Substitutions in a minibinder against a putative Streptococcus chorismate mutase

The target was a putative chorismate mutase from Streptococcus, possibly a single domain of it: MELEEIRQEIDEIDQQLVSLLETRMGLILEVIAFKKKHRLPVLDNNRENEVLNNVLKKVQNHQFDDVIRATFKDIMTESRVYQKENIVDGD

The starting minibinder was: SNALYRMIVQQLREVLKNDPELMRMLDDFVANVARDHGGASESELLKLVAKFISRALDAADEAFYYSDDDDEKAALEKIIEDLYDIAYDIKDAQ

Computed backbone of the complex, before any changes:
């Protein structure tokens, strides 16, 4: 397979990843509303550890364990920042 | 009067008392308010406090994320919880 064909296939996968990330952030909006209603902080360390453990259980090709774990840590970090901005900085 | 502002600053001192960097940020904030906002309404002062809490939360979350010390992480988590409590109280007051 030529490099340009490989890149095109990656681009198609990235389109699906964007859609999934948007859906995930839609649910984070519901989490924000719940946290505001119940006066909860954004940080939940136990939940984040649980998410990472569940993600790693779903990985079938374990040569990718480290990159997938790091990717989800970044997803959760950006989600926390987004939540803090909406709860504390926004109205 | 600025009685509510003074009360919230005192609460922040109690929350941050064992974190020297965050306490220094609070001291700087209080000094800046005294220097630059000496006629501000209570509503304006509470908005400034909310912005301070936002900056304090950014610093605390970063320190939590990069720490590998369980005791430090627990102390930072408590600070973050208490800062959110104060932030919610400010929003209720407005």
């Amino acid at each position: 397979m030529e490099l340009e064909e490989i890149r095109q296939e990656i681009d198609e996968i990235d389109q699906q990843l964007v859609s999934l990330l948007e859906t995930r952030m839609g649910l984070i909006l519901e989490v924000i509303a719940f946290k505001k209603k119940h006066r909860l902080p954004v940080l939940d360390n136990n939940r984040e550890n649980e998410v990472l453990n569940n993600v790693l259980k779903k990985v079938q090709n374990h040569q990718f364990d480290d990159v997938i774990r790091a990717t989800f840590k970044d997803i959760m970090t950006e989600s926390r920042v987004y939540q803090k901005e909406n709860i504390v900085d926004g109205d | 009067s600025n009685a509510l502002y003074r009360m919230i600053v005192q609460q922040l001192r109690e929350v941050l008392k064992n974190d020297p960097e965050l306490m220094r940020m609070l001291d700087d904030f209080v000094a800046n308010v005294a220097r630059d906002h000496g006629g501000a309404s209570e509503s304006e002062l509470l908005k400034l406090v909310a912005k301070f809490i936002s900056r304090a939360l950014d610093a605390a979350d970063e320190a939590f994320y990069y720490s590998d010390d369980d005791d430090e992480k627990a102390a930072l988590e408590k600070i973050i919880e208490d800062l959110y409590d104060i932030a919610y109280d400010i929003k209720d007051a407005q």

All structures and outcomes here were computed predictions, and none was confirmed by experiment.

Trial 1. D85→H replaced an aspartate in binder helix 4 whose backbone hydrogen-bonded to target R39. The substitution was predicted to stabilize the complex and was carried forward. Histidine only grazed R39, but binder Y65 gained hydrogen bonds to target K73 and D74 and contact with T77. The benefit may therefore have come indirectly, through a shift in how the binder sat.

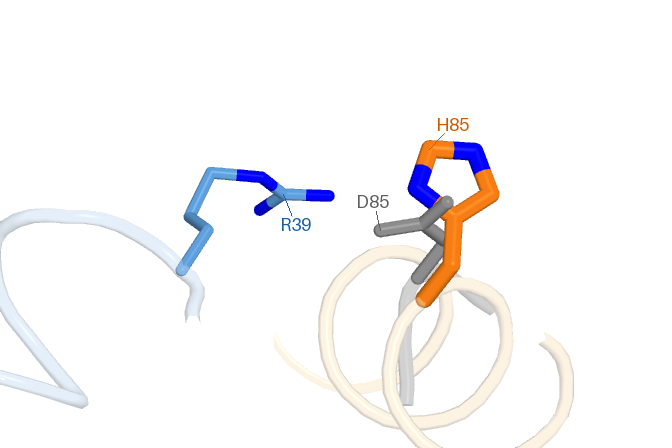
D85→H beside target R39, with the old side chain in gray, the new one in orange and the target in blue. In every panel, a dashed line is a polar contact in that particular model; the text goes by what most predictions agree on, which may be fewer bonds.

Trial 2. L57→Q put an amide in binder helix 3, where leucine had rested against target K84 and V88. A large destabilization was predicted, and leucine stayed. The variant could not be placed reliably on the target. Glutamine was probably too polar for a patch formed by valine and the hydrocarbon stem of lysine.

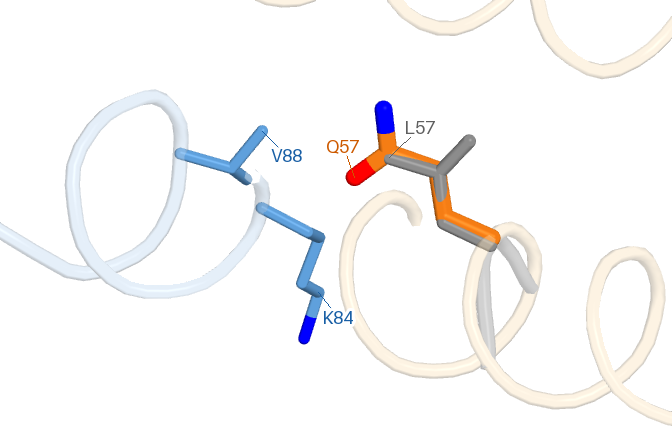
L57→Q laid onto the earlier design's pose, with target K84 and V88.

Trial 3. L57→R exchanged the same leucine, next to target K84 and V88, for a long, positive side chain. This was predicted to destabilize the complex greatly and was dropped. No dependable arrangement emerged. Loss of nonpolar packing was again a likely cause, perhaps compounded by repulsion from K84.

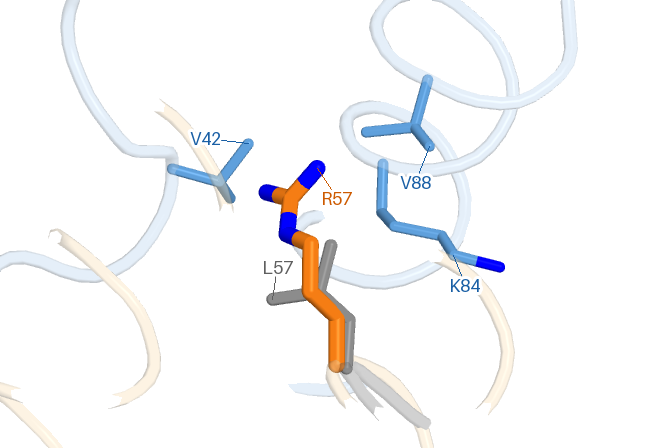
L57→R laid onto the earlier design's pose, with target V42, K84 and V88.

Trial 4. K91→M removed a charge from binder helix 4, where lysine had touched target V88 and hydrogen-bonded to the backbone of G90. Predicted stability was essentially unchanged, so lysine remained. Methionine leaned on target I87 instead, while binder Y84 lost contact with target K84. The new nonpolar contact may have roughly offset the losses.

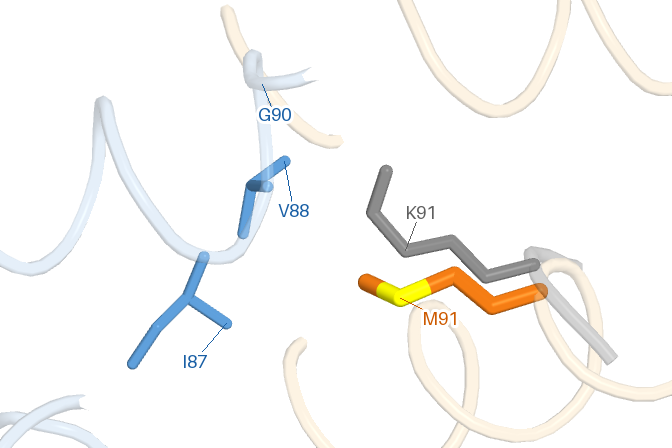
K91→M with target I87, V88 and G90.

Trial 5. D89→S shortened a residue in binder helix 4 that had formed a salt bridge with target R39. The complex was predicted to be about as stable as before, and the substitution was not kept. Serine hardly reached R39, and binder Y84 lost contact with target K84. This salt bridge seemed dispensable, possibly because binder D92 also paired with R39.

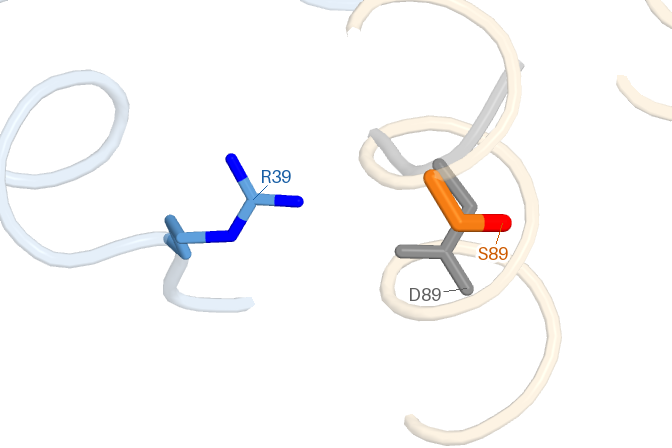
D89→S in the binder, beside target R39.

Trial 6. H85→Q replaced the binder histidine that lightly touched target R39. Predicted stability held level, leaving histidine in the best design so far. Glutamine hydrogen-bonded to the R39 backbone, but binder L57, D61 and Y65 lost interactions with target K84, R80 and K73, respectively. Since glutamine and histidine fared alike, removing aspartate may have mattered more than what replaced it.

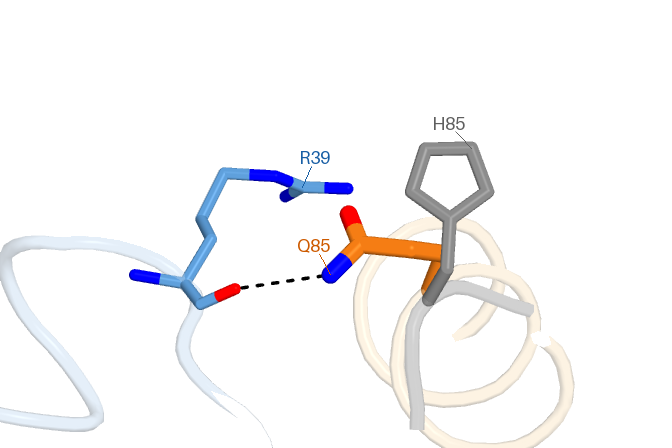
H85→Q beside target R39.

Trial 7. Y65→F removed the hydroxyl from a tyrosine in binder helix 3 that had hydrogen-bonded to target K73 and D74 and lain against K73 and T77. The prediction was a more stable complex, and F65 joined H85 in the best design so far. The ring now met target L43 and R80, while binder E77 lost its contacts with target L43 and N45. Without a hydroxyl to satisfy, the ring probably suited this less polar setting.

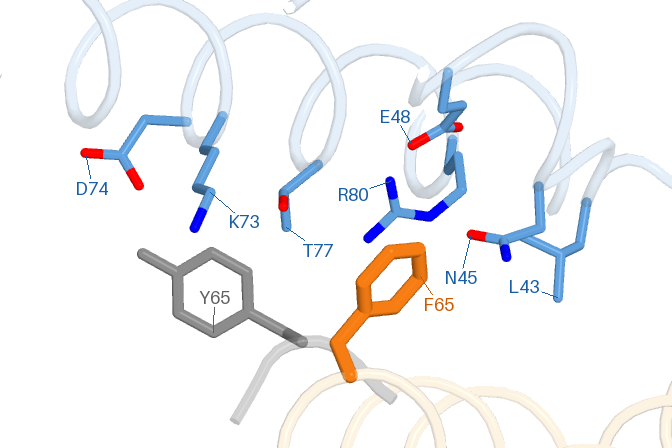
Y65→F with target L43, N45, E48, K73, D74, T77 and R80.

Trial 8. Y84→K replaced a ring in binder helix 4 that had nestled among target P41, V42, K84, I87 and V88. Lysine was predicted to destabilize the complex severely, so tyrosine was retained. The variant's position on the target was uncertain. A thin, charged chain presumably could not fill this largely hydrophobic site as the broad ring had.

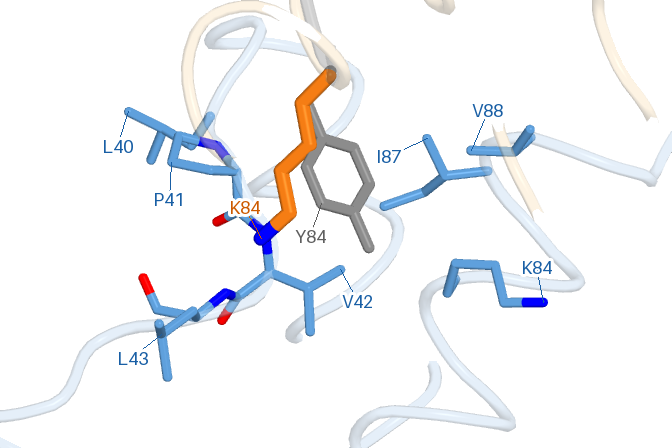
Y84→K laid onto the earlier design's pose, with target L40, P41, V42, L43, K84, I87 and V88.

Trial 9. F64→R introduced a positive charge into binder helix 3, where phenylalanine had contacted target L43 and N45. The substitution was predicted to destabilize the complex and was set aside. Arginine still reached L43 but lay near target R80, and binder F65 lost its contacts with both. Repulsion between the arginines may have disturbed the neighboring ring.

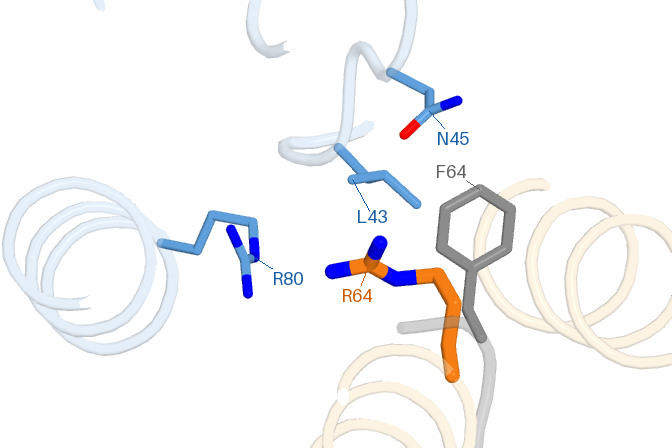
F64→R with target L43, N45 and R80.

Trial 10. Y88→G removed a side chain from binder helix 4 that had hydrogen-bonded to the backbone of target K35 and L40 and fitted against K36, R39, L40 and I87. Predicted stability fell sharply, and tyrosine stayed. No trustworthy placement was found. Glycine could supply none of that side-chain packing, and its flexibility may also have loosened the helix.

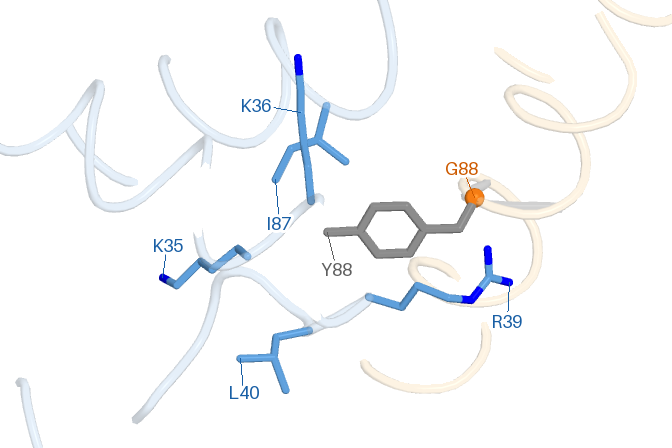
Y88→G laid onto the earlier design's pose, with target K35, K36, R39, L40 and I87.

Trial 11. Y88→Q put an amide in place of the same binder ring, which had sat between target K36, R39, L40 and I87. Strong destabilization was predicted, and the variant was discarded. Its contacts could not be assigned with confidence. Glutamine can donate hydrogen bonds, so the result suggested that the ring's bulk or reach also mattered.

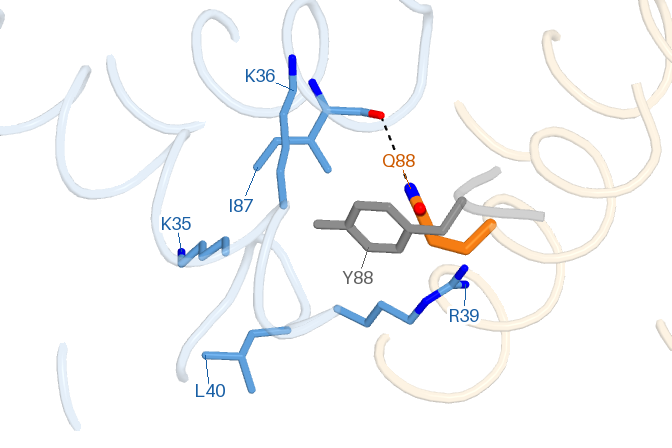
Y88→Q with target K35, K36, R39, L40 and I87.

Trial 12. D89→L swapped the binder aspartate paired with target R39 for a branched, nonpolar residue. The complex was predicted to be far less stable, so aspartate remained. Leucine made only glancing contact with R39. Serine had given up the same salt bridge without a penalty, though before F65 was introduced, so the contacts did not explain this result.

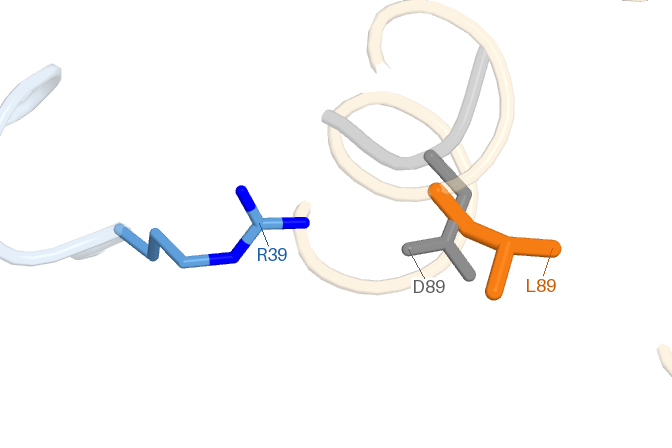
D89→L in the binder, beside target R39.

Trial 13. Y88→E placed an acid where the binder tyrosine had hydrogen-bonded to the backbone of target K35 and L40. This was predicted to destabilize the complex greatly and was not adopted. The binder had no reliable docking position. As with glycine and glutamine, the missing ring was the likely cause, and a charge opposite to that of target K36 and R39 apparently could not compensate.

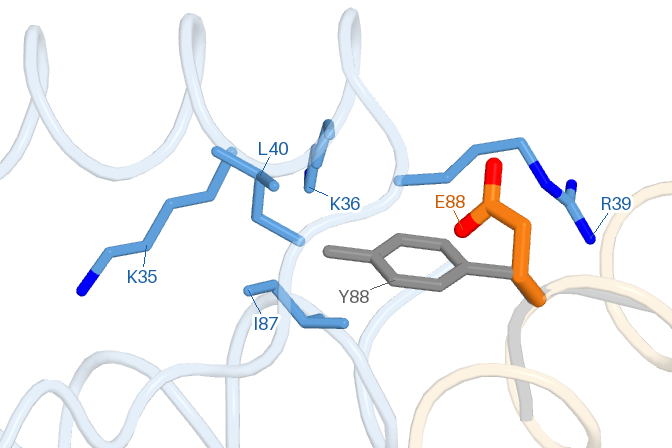
Y88→E laid onto the earlier design's pose, with target K35, K36, R39, L40 and I87.

Trial 14. A50→L enlarged a residue in binder helix 3 that had just brushed target V88 and D89. Leucine was predicted to stabilize the complex and was carried forward with H85 and F65. Its own contact with those residues remained marginal, while binder K91 gained contact with target I87 and binder A87 lost contact with target V88. A small repositioning of the helices may have helped, but the contacts offered no clear explanation.

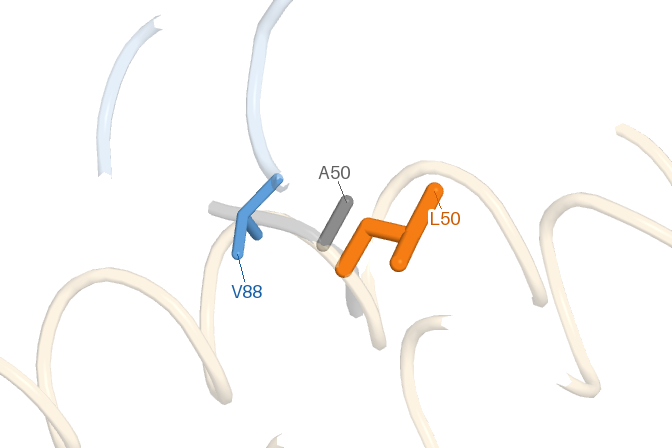
A50→L beside target V88.

Trial 15. S54→P replaced a serine in binder helix 3 that had hydrogen-bonded to target K84 and D89. The prediction showed a large loss of stability, and serine was kept. Proline pressed against target K84 and V88, and binder I53 and A87 also met V88, but the salt bridge from binder D61 to target R80 disappeared. The added packing probably could not make up for the lost polar interactions and proline's tendency to distort a helix.

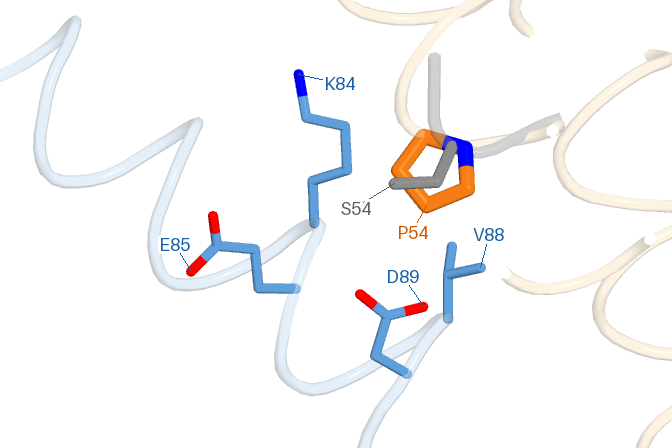
S54→P with target K84, E85, V88 and D89.

Trial 16. L57→S put a small, polar residue in place of the binder leucine, which by now rested only on target K84. It was predicted to destabilize the complex severely, so leucine stayed. The variant could not be positioned with confidence. Together with glutamine and arginine, serine pointed to a need for nonpolar bulk here.

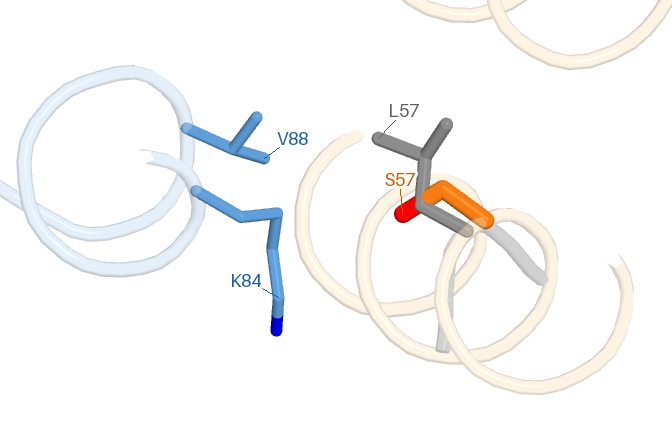
L57→S laid onto the earlier design's pose, with target K84 and V88.

The best design overall carried A50→L, Y65→F and D85→H. It was predicted to form a far more stable complex than the starting design, with a confidently modelled interface.

Its sequence was: SNALYRMIVQQLREVLKNDPELMRMLDDFVANVARDHGGASESELLKLVLKFISRALDAADEAFFYSDDDDEKAALEKIIEDLYHIAYDIKDAQ

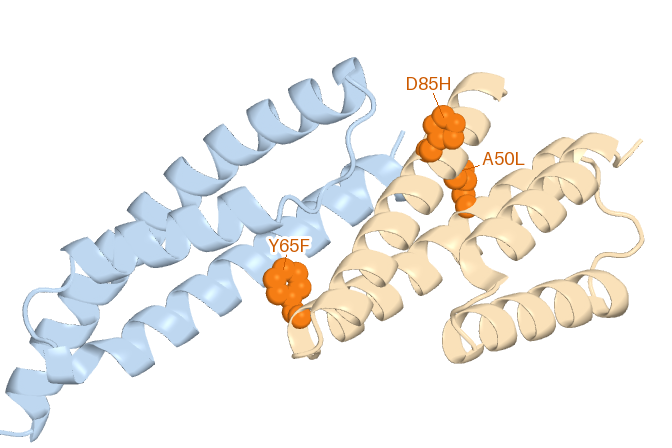
The whole final complex, with the target in pale blue, the binder in pale orange and the side chains that differ from the start as orange spheres.

The predictions favored an interface carried by large aromatic and nonpolar side chains. Binder Y84 covered target P41, V42, I87 and V88, while binder Y88 combined ring packing with hydrogen bonds to the backbone of target K35 and L40. In helix 3, they favored leucine at 57 against target K84 and phenylalanines at 64 and 65 around target L43. Leucine at binder position 50 and histidine or glutamine at 85 were also preferred to the starting residues, for less evident reasons.

Polar contacts accompanied this packing. Binder S54 hydrogen-bonded to target K84 and D89, and the binder's acids paired with the target's bases: D58 with K84, D61 with R80, and D89 and D92 with R39. Of those acids only D89 was varied, and it tolerated serine, much as binder K91 tolerated methionine. The predictions argued against polar or charged residues at binder position 57, removal of the rings at 84 and 88, arginine at 64 near target R80, proline at 54 and leucine at 89.